# Substitutions in a nanobody against a Vibrio 3'-5' exonuclease

Target, a 3'-5' exonuclease from Vibrio: MPENEQTMLIVDFEATCDEGERSIPRHKMEIIEIGAVKVRLSDFQCIDEYQSLIKPVRTPILTEFCTELTGITQRDVDSASSFYEVITDFFNWCWQSSTTVAWGSWAMYDYYQLEQDCEHFFVDNELLCIEHLNLKNLYGDATHGRRRGLKNAIIEQNLSFEGRNHRGLDDAKNAYRVINHIPRFRDIVKNSIRENN

Starting nanobody, numbered sequentially along the chain: EVQLVESGGGLVQAGGSLRLSCAASGFTGTVVHEDWYRQAPGKQRVVVASIYQGGLTLYSNSVKGRFTISRDNAKNTVYLQMNSLKPEDTAVYYCAAYELGPDLTYYDYWGQGTQVTVSS

All structures and effects described here come from a model's predictions of the interface, not from measurements.

## 1. What does changing aspartate 108 to tyrosine in CDR3 do?

Predicted binding is weaker, so the starting sequence remains the working design. Asp108 forms a salt bridge with target Lys28. Tyrosine still touches that lysine and hydrogen-bonds to it, but losing the charge pair probably outweighs the contacts gained elsewhere in CDR3.

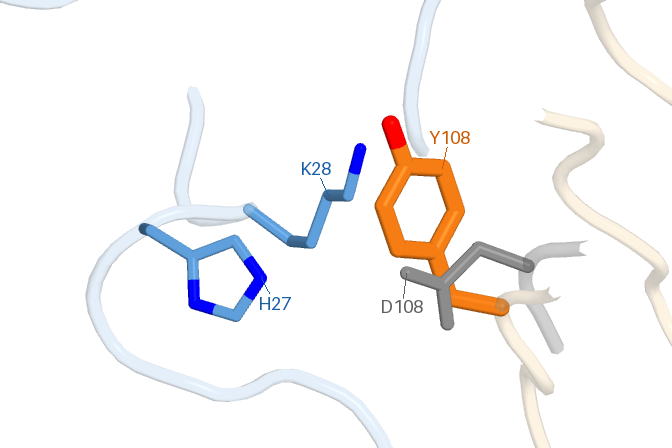
Aspartate 108 to tyrosine, with the old side chain gray, the new one orange, and target His27 and Lys28 blue. Throughout, dashed lines are the polar contacts of just the one model drawn; the text goes by what most predictions agree on, which may be fewer bonds.

## 2. What about tyrosine 98 to leucine together with aspartate 108 to glutamate?

The modelled interface improves, and both CDR3 substitutions join the working design. Tyr98 only grazes target Arg58, whereas Leu98 rests against target Lys28. The longer Glu108 keeps the salt bridge and adds a hydrogen bond to target His27.

Elsewhere, binder His33 gains a hydrogen bond to the backbone of target Arg58, and binder Val47 meets target His120. Neither substitution can be credited alone.

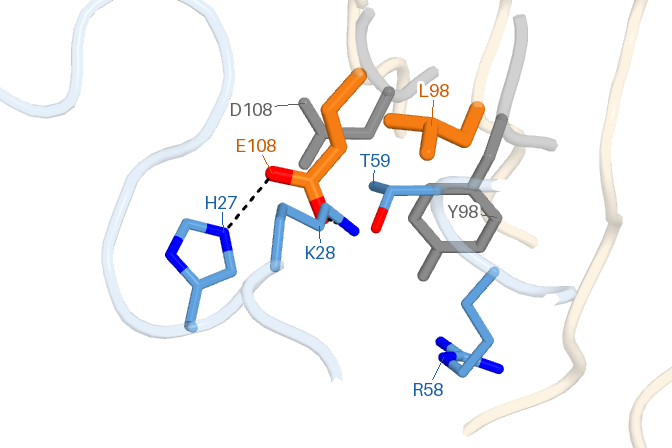
Tyrosine 98 to leucine and aspartate 108 to glutamate, with target His27, Lys28, Arg58 and Thr59.

## 3. How do threonine 105 to isoleucine and tyrosine 106 to arginine fare in CDR3?

This mutant is predicted to bind far more weakly and is dropped. Thr105 touches target Ser23, while Tyr106 lies against target Ser23, Ile24, Thr59 and Pro60 and hydrogen-bonds to the Ile61 backbone. The mutant cannot be placed reliably. Losing the aromatic ring is a plausible cause, though either substitution could be responsible.

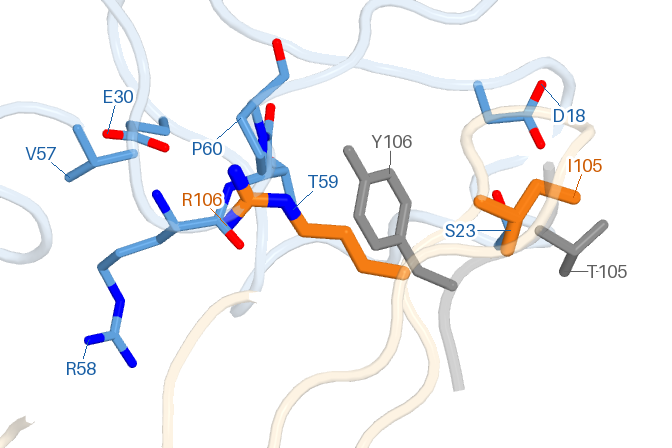
Threonine 105 to isoleucine and tyrosine 106 to arginine, overlaid on the earlier pose near target Ser23, Thr59 and Pro60.

## 4. What follows from changing tyrosine 52 to glycine in CDR2?

The modelled interface deteriorates sharply, and Tyr52 stays. Tyrosine sits against target Val57 and Arg58 and hydrogen-bonds to the latter. Glycine has no side chain to do either job, which may be why no dependable binding arrangement emerges.

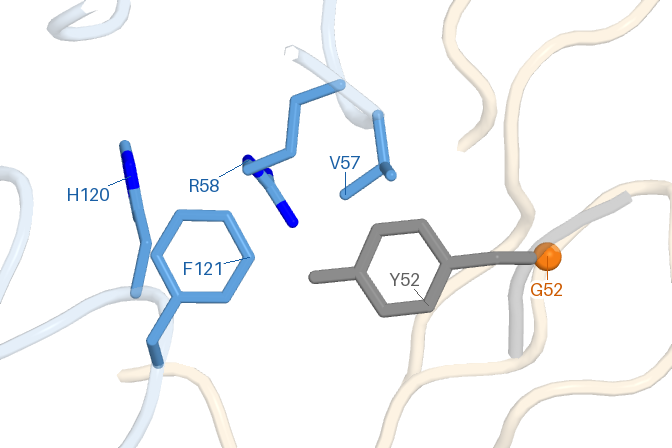
Tyrosine 52 to glycine, overlaid on the earlier pose near target Val57 and Arg58.

## 5. Does tyrosine 59 to phenylalanine in CDR2 make a difference?

Predicted binding is about the same, and the working design keeps Tyr59. Either ring merely brushes target Phe122, so the hydroxyl appears to matter little.

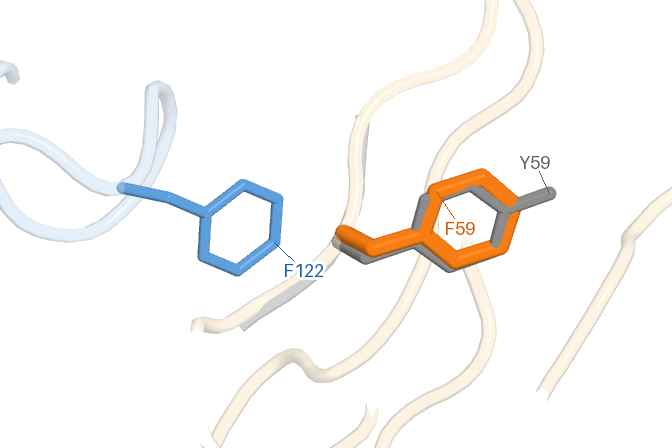
Tyrosine 59 to phenylalanine, with target Phe122.

## 6. What is the effect of leucine 58 to tyrosine in CDR2?

Predicted binding is much weaker, so leucine remains. Binder Leu58 nestles against target Phe121 and Phe122, a natural pairing of hydrophobic side chains. Tyrosine may be too bulky here, but the mutant's placement is too uncertain to show this.

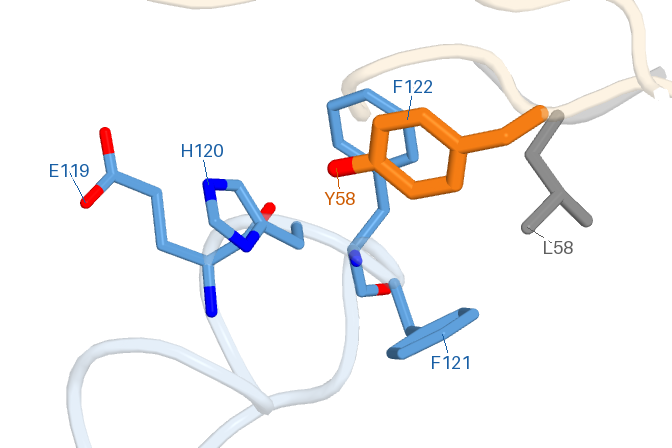
Leucine 58 to tyrosine, overlaid on the earlier pose near target Phe121 and Phe122.

## 7. How does tyrosine 52 to phenylalanine turn out?

The modelled interface deteriorates greatly, and the mutant is set aside. Phenylalanine preserves the contacts with target Val57 and Arg58 but lacks the hydrogen bond to Arg58. Since only the hydroxyl differs, that bond seems central to what Tyr52 contributes.

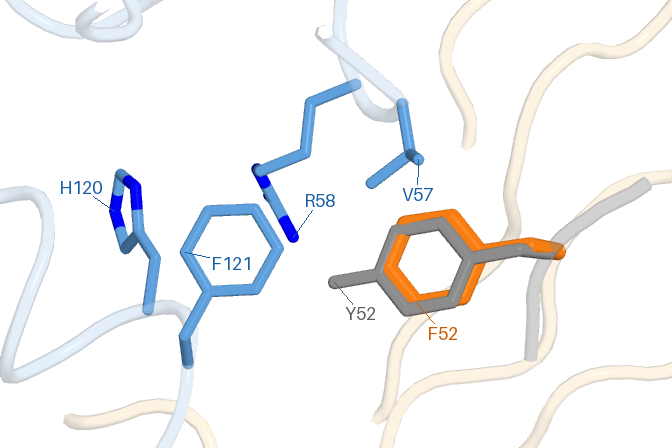
Tyrosine 52 to phenylalanine, with target Val57 and Arg58.

## 8. What happens with leucine 58 to aspartate?

Predicted binding is essentially unchanged, and Leu58 is retained. Aspartate touches target Phe122 but not Phe121, and binder His33 loses its hydrogen bond to the target backbone. The contacts do not explain why these losses are tolerated, but the position apparently need not be hydrophobic.

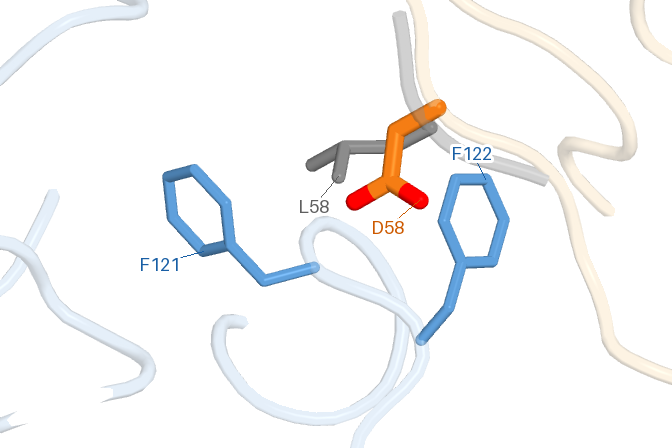
Leucine 58 to aspartate, with target Phe121 and Phe122.

## 9. Does glutamine 53 to aspartate in CDR2 make a difference?

The mutant is predicted to bind more tightly and becomes the working design. Neither residue makes a stable target contact, and the hydrogen bond from binder His33 to the backbone of target Arg58 disappears, so the contacts do not explain the gain. Longer-range electrostatics or a change in loop shape might contribute.

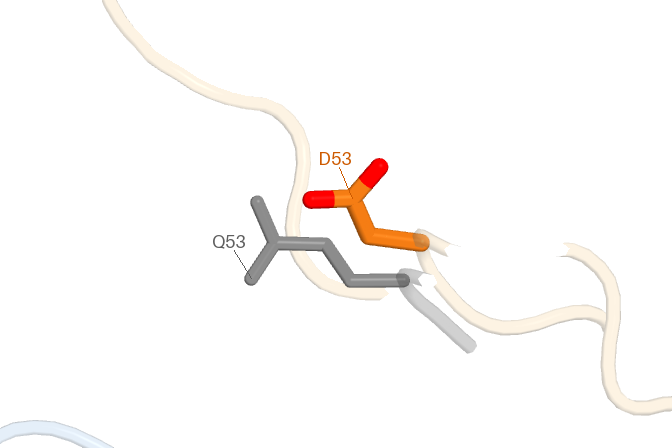
Glutamine 53 to aspartate, with no target residue near enough to draw.

## 10. What does glutamate 108 to tryptophan do?

Predicted binding is far weaker, and Glu108 stays. Tryptophan still touches target Lys28 but gives up the salt bridge and the hydrogen bond to target His27. Binder Leu98 also loses contact with the lysine. As with tyrosine, an aromatic ring seems a poor replacement for an acid here.

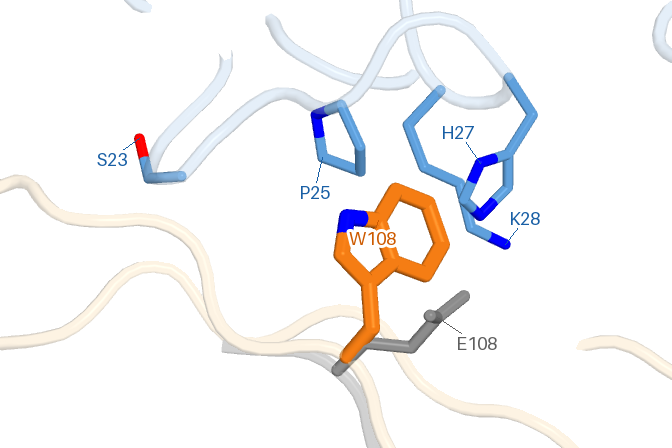
Glutamate 108 to tryptophan, with target Ser23, Pro25, His27 and Lys28.

## 11. How does leucine 58 to proline fare?

The modelled interface deteriorates severely, so the working design keeps leucine. Proline contacts target Phe122 but not Phe121, which binder Tyr52 now touches. Aspartate loses the same contact with little effect, so proline's constraint on the backbone is a likelier cause.

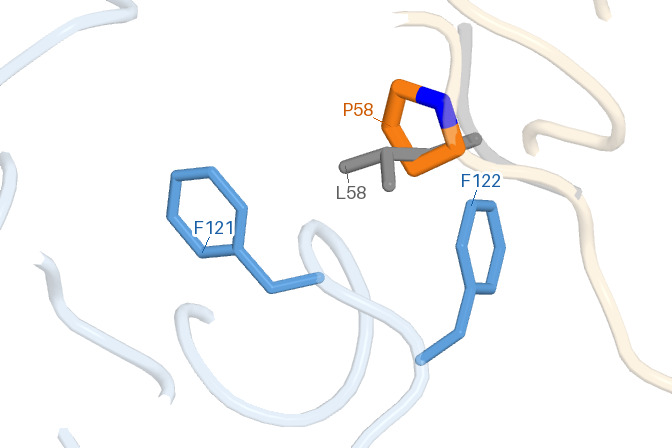
Leucine 58 to proline, with target Phe121 and Phe122.

## 12. What comes of leucine 100 to threonine in CDR3?

This mutant is predicted to bind more weakly and is not kept. Leu100 makes a hydrophobic contact with target Ile61. Threonine has no lasting contact with the target, probably because it is shorter and more polar.

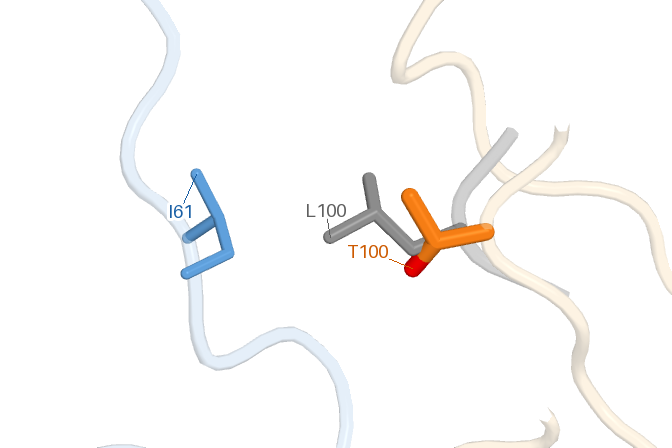
Leucine 100 to threonine, with target Ile61.

## 13. What is the effect of histidine 33 to tyrosine in CDR1?

Predicted binding is stronger, and Tyr33 enters the working design. His33 only rests against target Arg58, whereas tyrosine also hydrogen-bonds to it, perhaps thanks to its longer reach. The backbone of binder Tyr106 gains a hydrogen bond to target Ser23 as well, and both bonds may help.

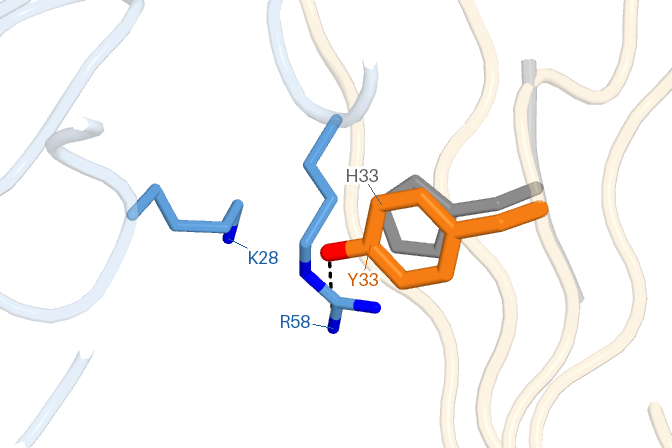
Histidine 33 to tyrosine, with target Lys28 and Arg58.

## 14. What happens with valine 32 to leucine in CDR1?

The modelled interface holds roughly level, and Val32 remains. Valine touches target Arg58 and Pro60, while leucine touches only Pro60. Either aliphatic side chain appears adequate beside that proline.

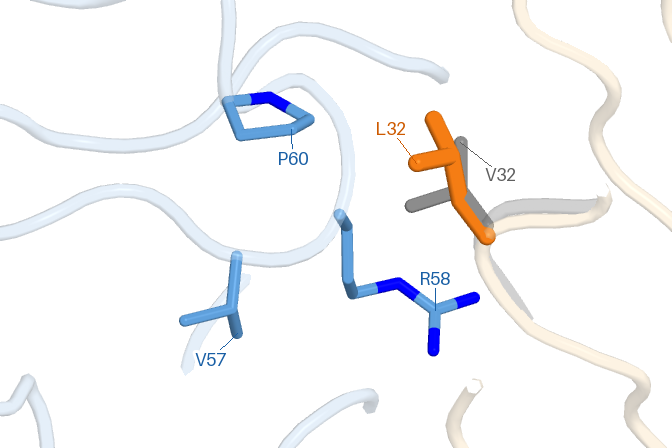
Valine 32 to leucine, with target Val57, Arg58 and Pro60.

## 15. How does serine 50 to glycine in CDR2 turn out?

The mutant is predicted to bind much more weakly and is discarded. Ser50 only skims target Arg58 and Phe122, and glycine makes no consistent contact. Elsewhere, binder Val32 parts from target Arg58, binder Val47 parts from target Glu119, and binder Tyr106 loses its hydrogen bond to target Ser23. These scattered losses suggest that serine supports the shape of the binding surface.

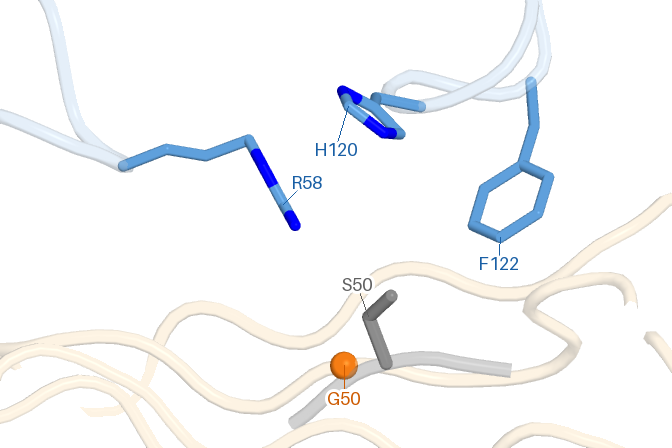
Serine 50 to glycine, with target Arg58, His120 and Phe122.

## 16. What about tyrosine 33 to histidine together with glutamate 108 to aspartate?

Predicted binding is weaker, and neither reversal is adopted. His33 still touches target Arg58 but makes no hydrogen bond to it. Asp108 keeps the bond to target His27 and the contact with target Lys28, yet loses the salt bridge. Binder Tyr106 also loses its bond to target Ser23. Mutant 13 suggests that histidine contributes to the decline, while aspartate's share is not isolated.

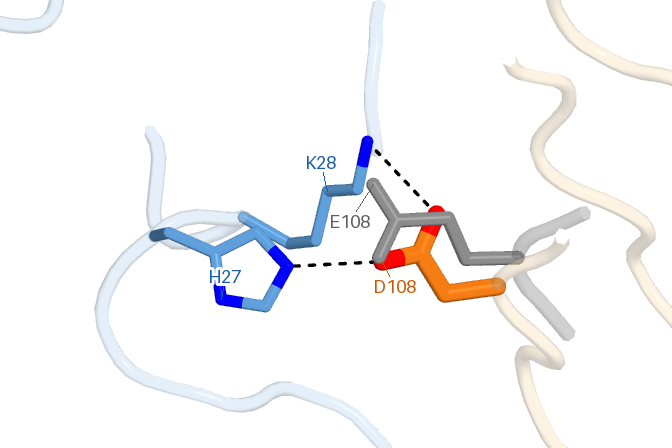
Glutamate 108 to aspartate, with target His27 and Lys28.

## Which design comes out best?

The best design combines histidine 33 to tyrosine, glutamine 53 to aspartate, tyrosine 98 to leucine and aspartate 108 to glutamate. It is predicted to bind far more tightly than the starting nanobody, and its interface is modelled with confidence.

Final sequence: EVQLVESGGGLVQAGGSLRLSCAASGFTGTVVYEDWYRQAPGKQRVVVASIYDGGLTLYSNSVKGRFTISRDNAKNTVYLQMNSLKPEDTAVYYCAALELGPDLTYYEYWGQGTQVTVSS

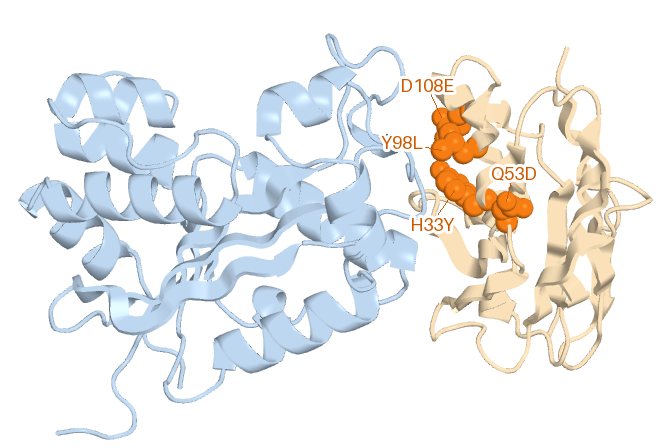
The final complex, with the target pale blue, the binder pale orange and the substituted side chains as orange spheres.

## What does this target want from a binder?

The predictions favor polar partners for two positively charged target residues. Target Arg58 takes hydrogen bonds from binder Tyr33 and Tyr52 and a salt bridge from binder Asp35, which is never varied. Target Lys28 favors an acid at binder position 108, and the best design pairs glutamate there with Leu98.

Around these, the models favor ring and aliphatic contacts: binder Tyr106 across target Ile24, Thr59 and Pro60, binder Leu100 against target Ile61, and valine or leucine at binder position 32 beside target Pro60. Binder Val47, Leu58 and Ser60 gather around target Phe122, with aspartate also tolerated at 58. Binder Ser50 and Asp53 are favored despite little or no direct contact.

On the binder, the predictions argue against tyrosine or tryptophan at 108, removing the hydroxyl at 52, tyrosine or proline at 58, glycine at 50, threonine at 100, and the combination of Ile105 with Arg106.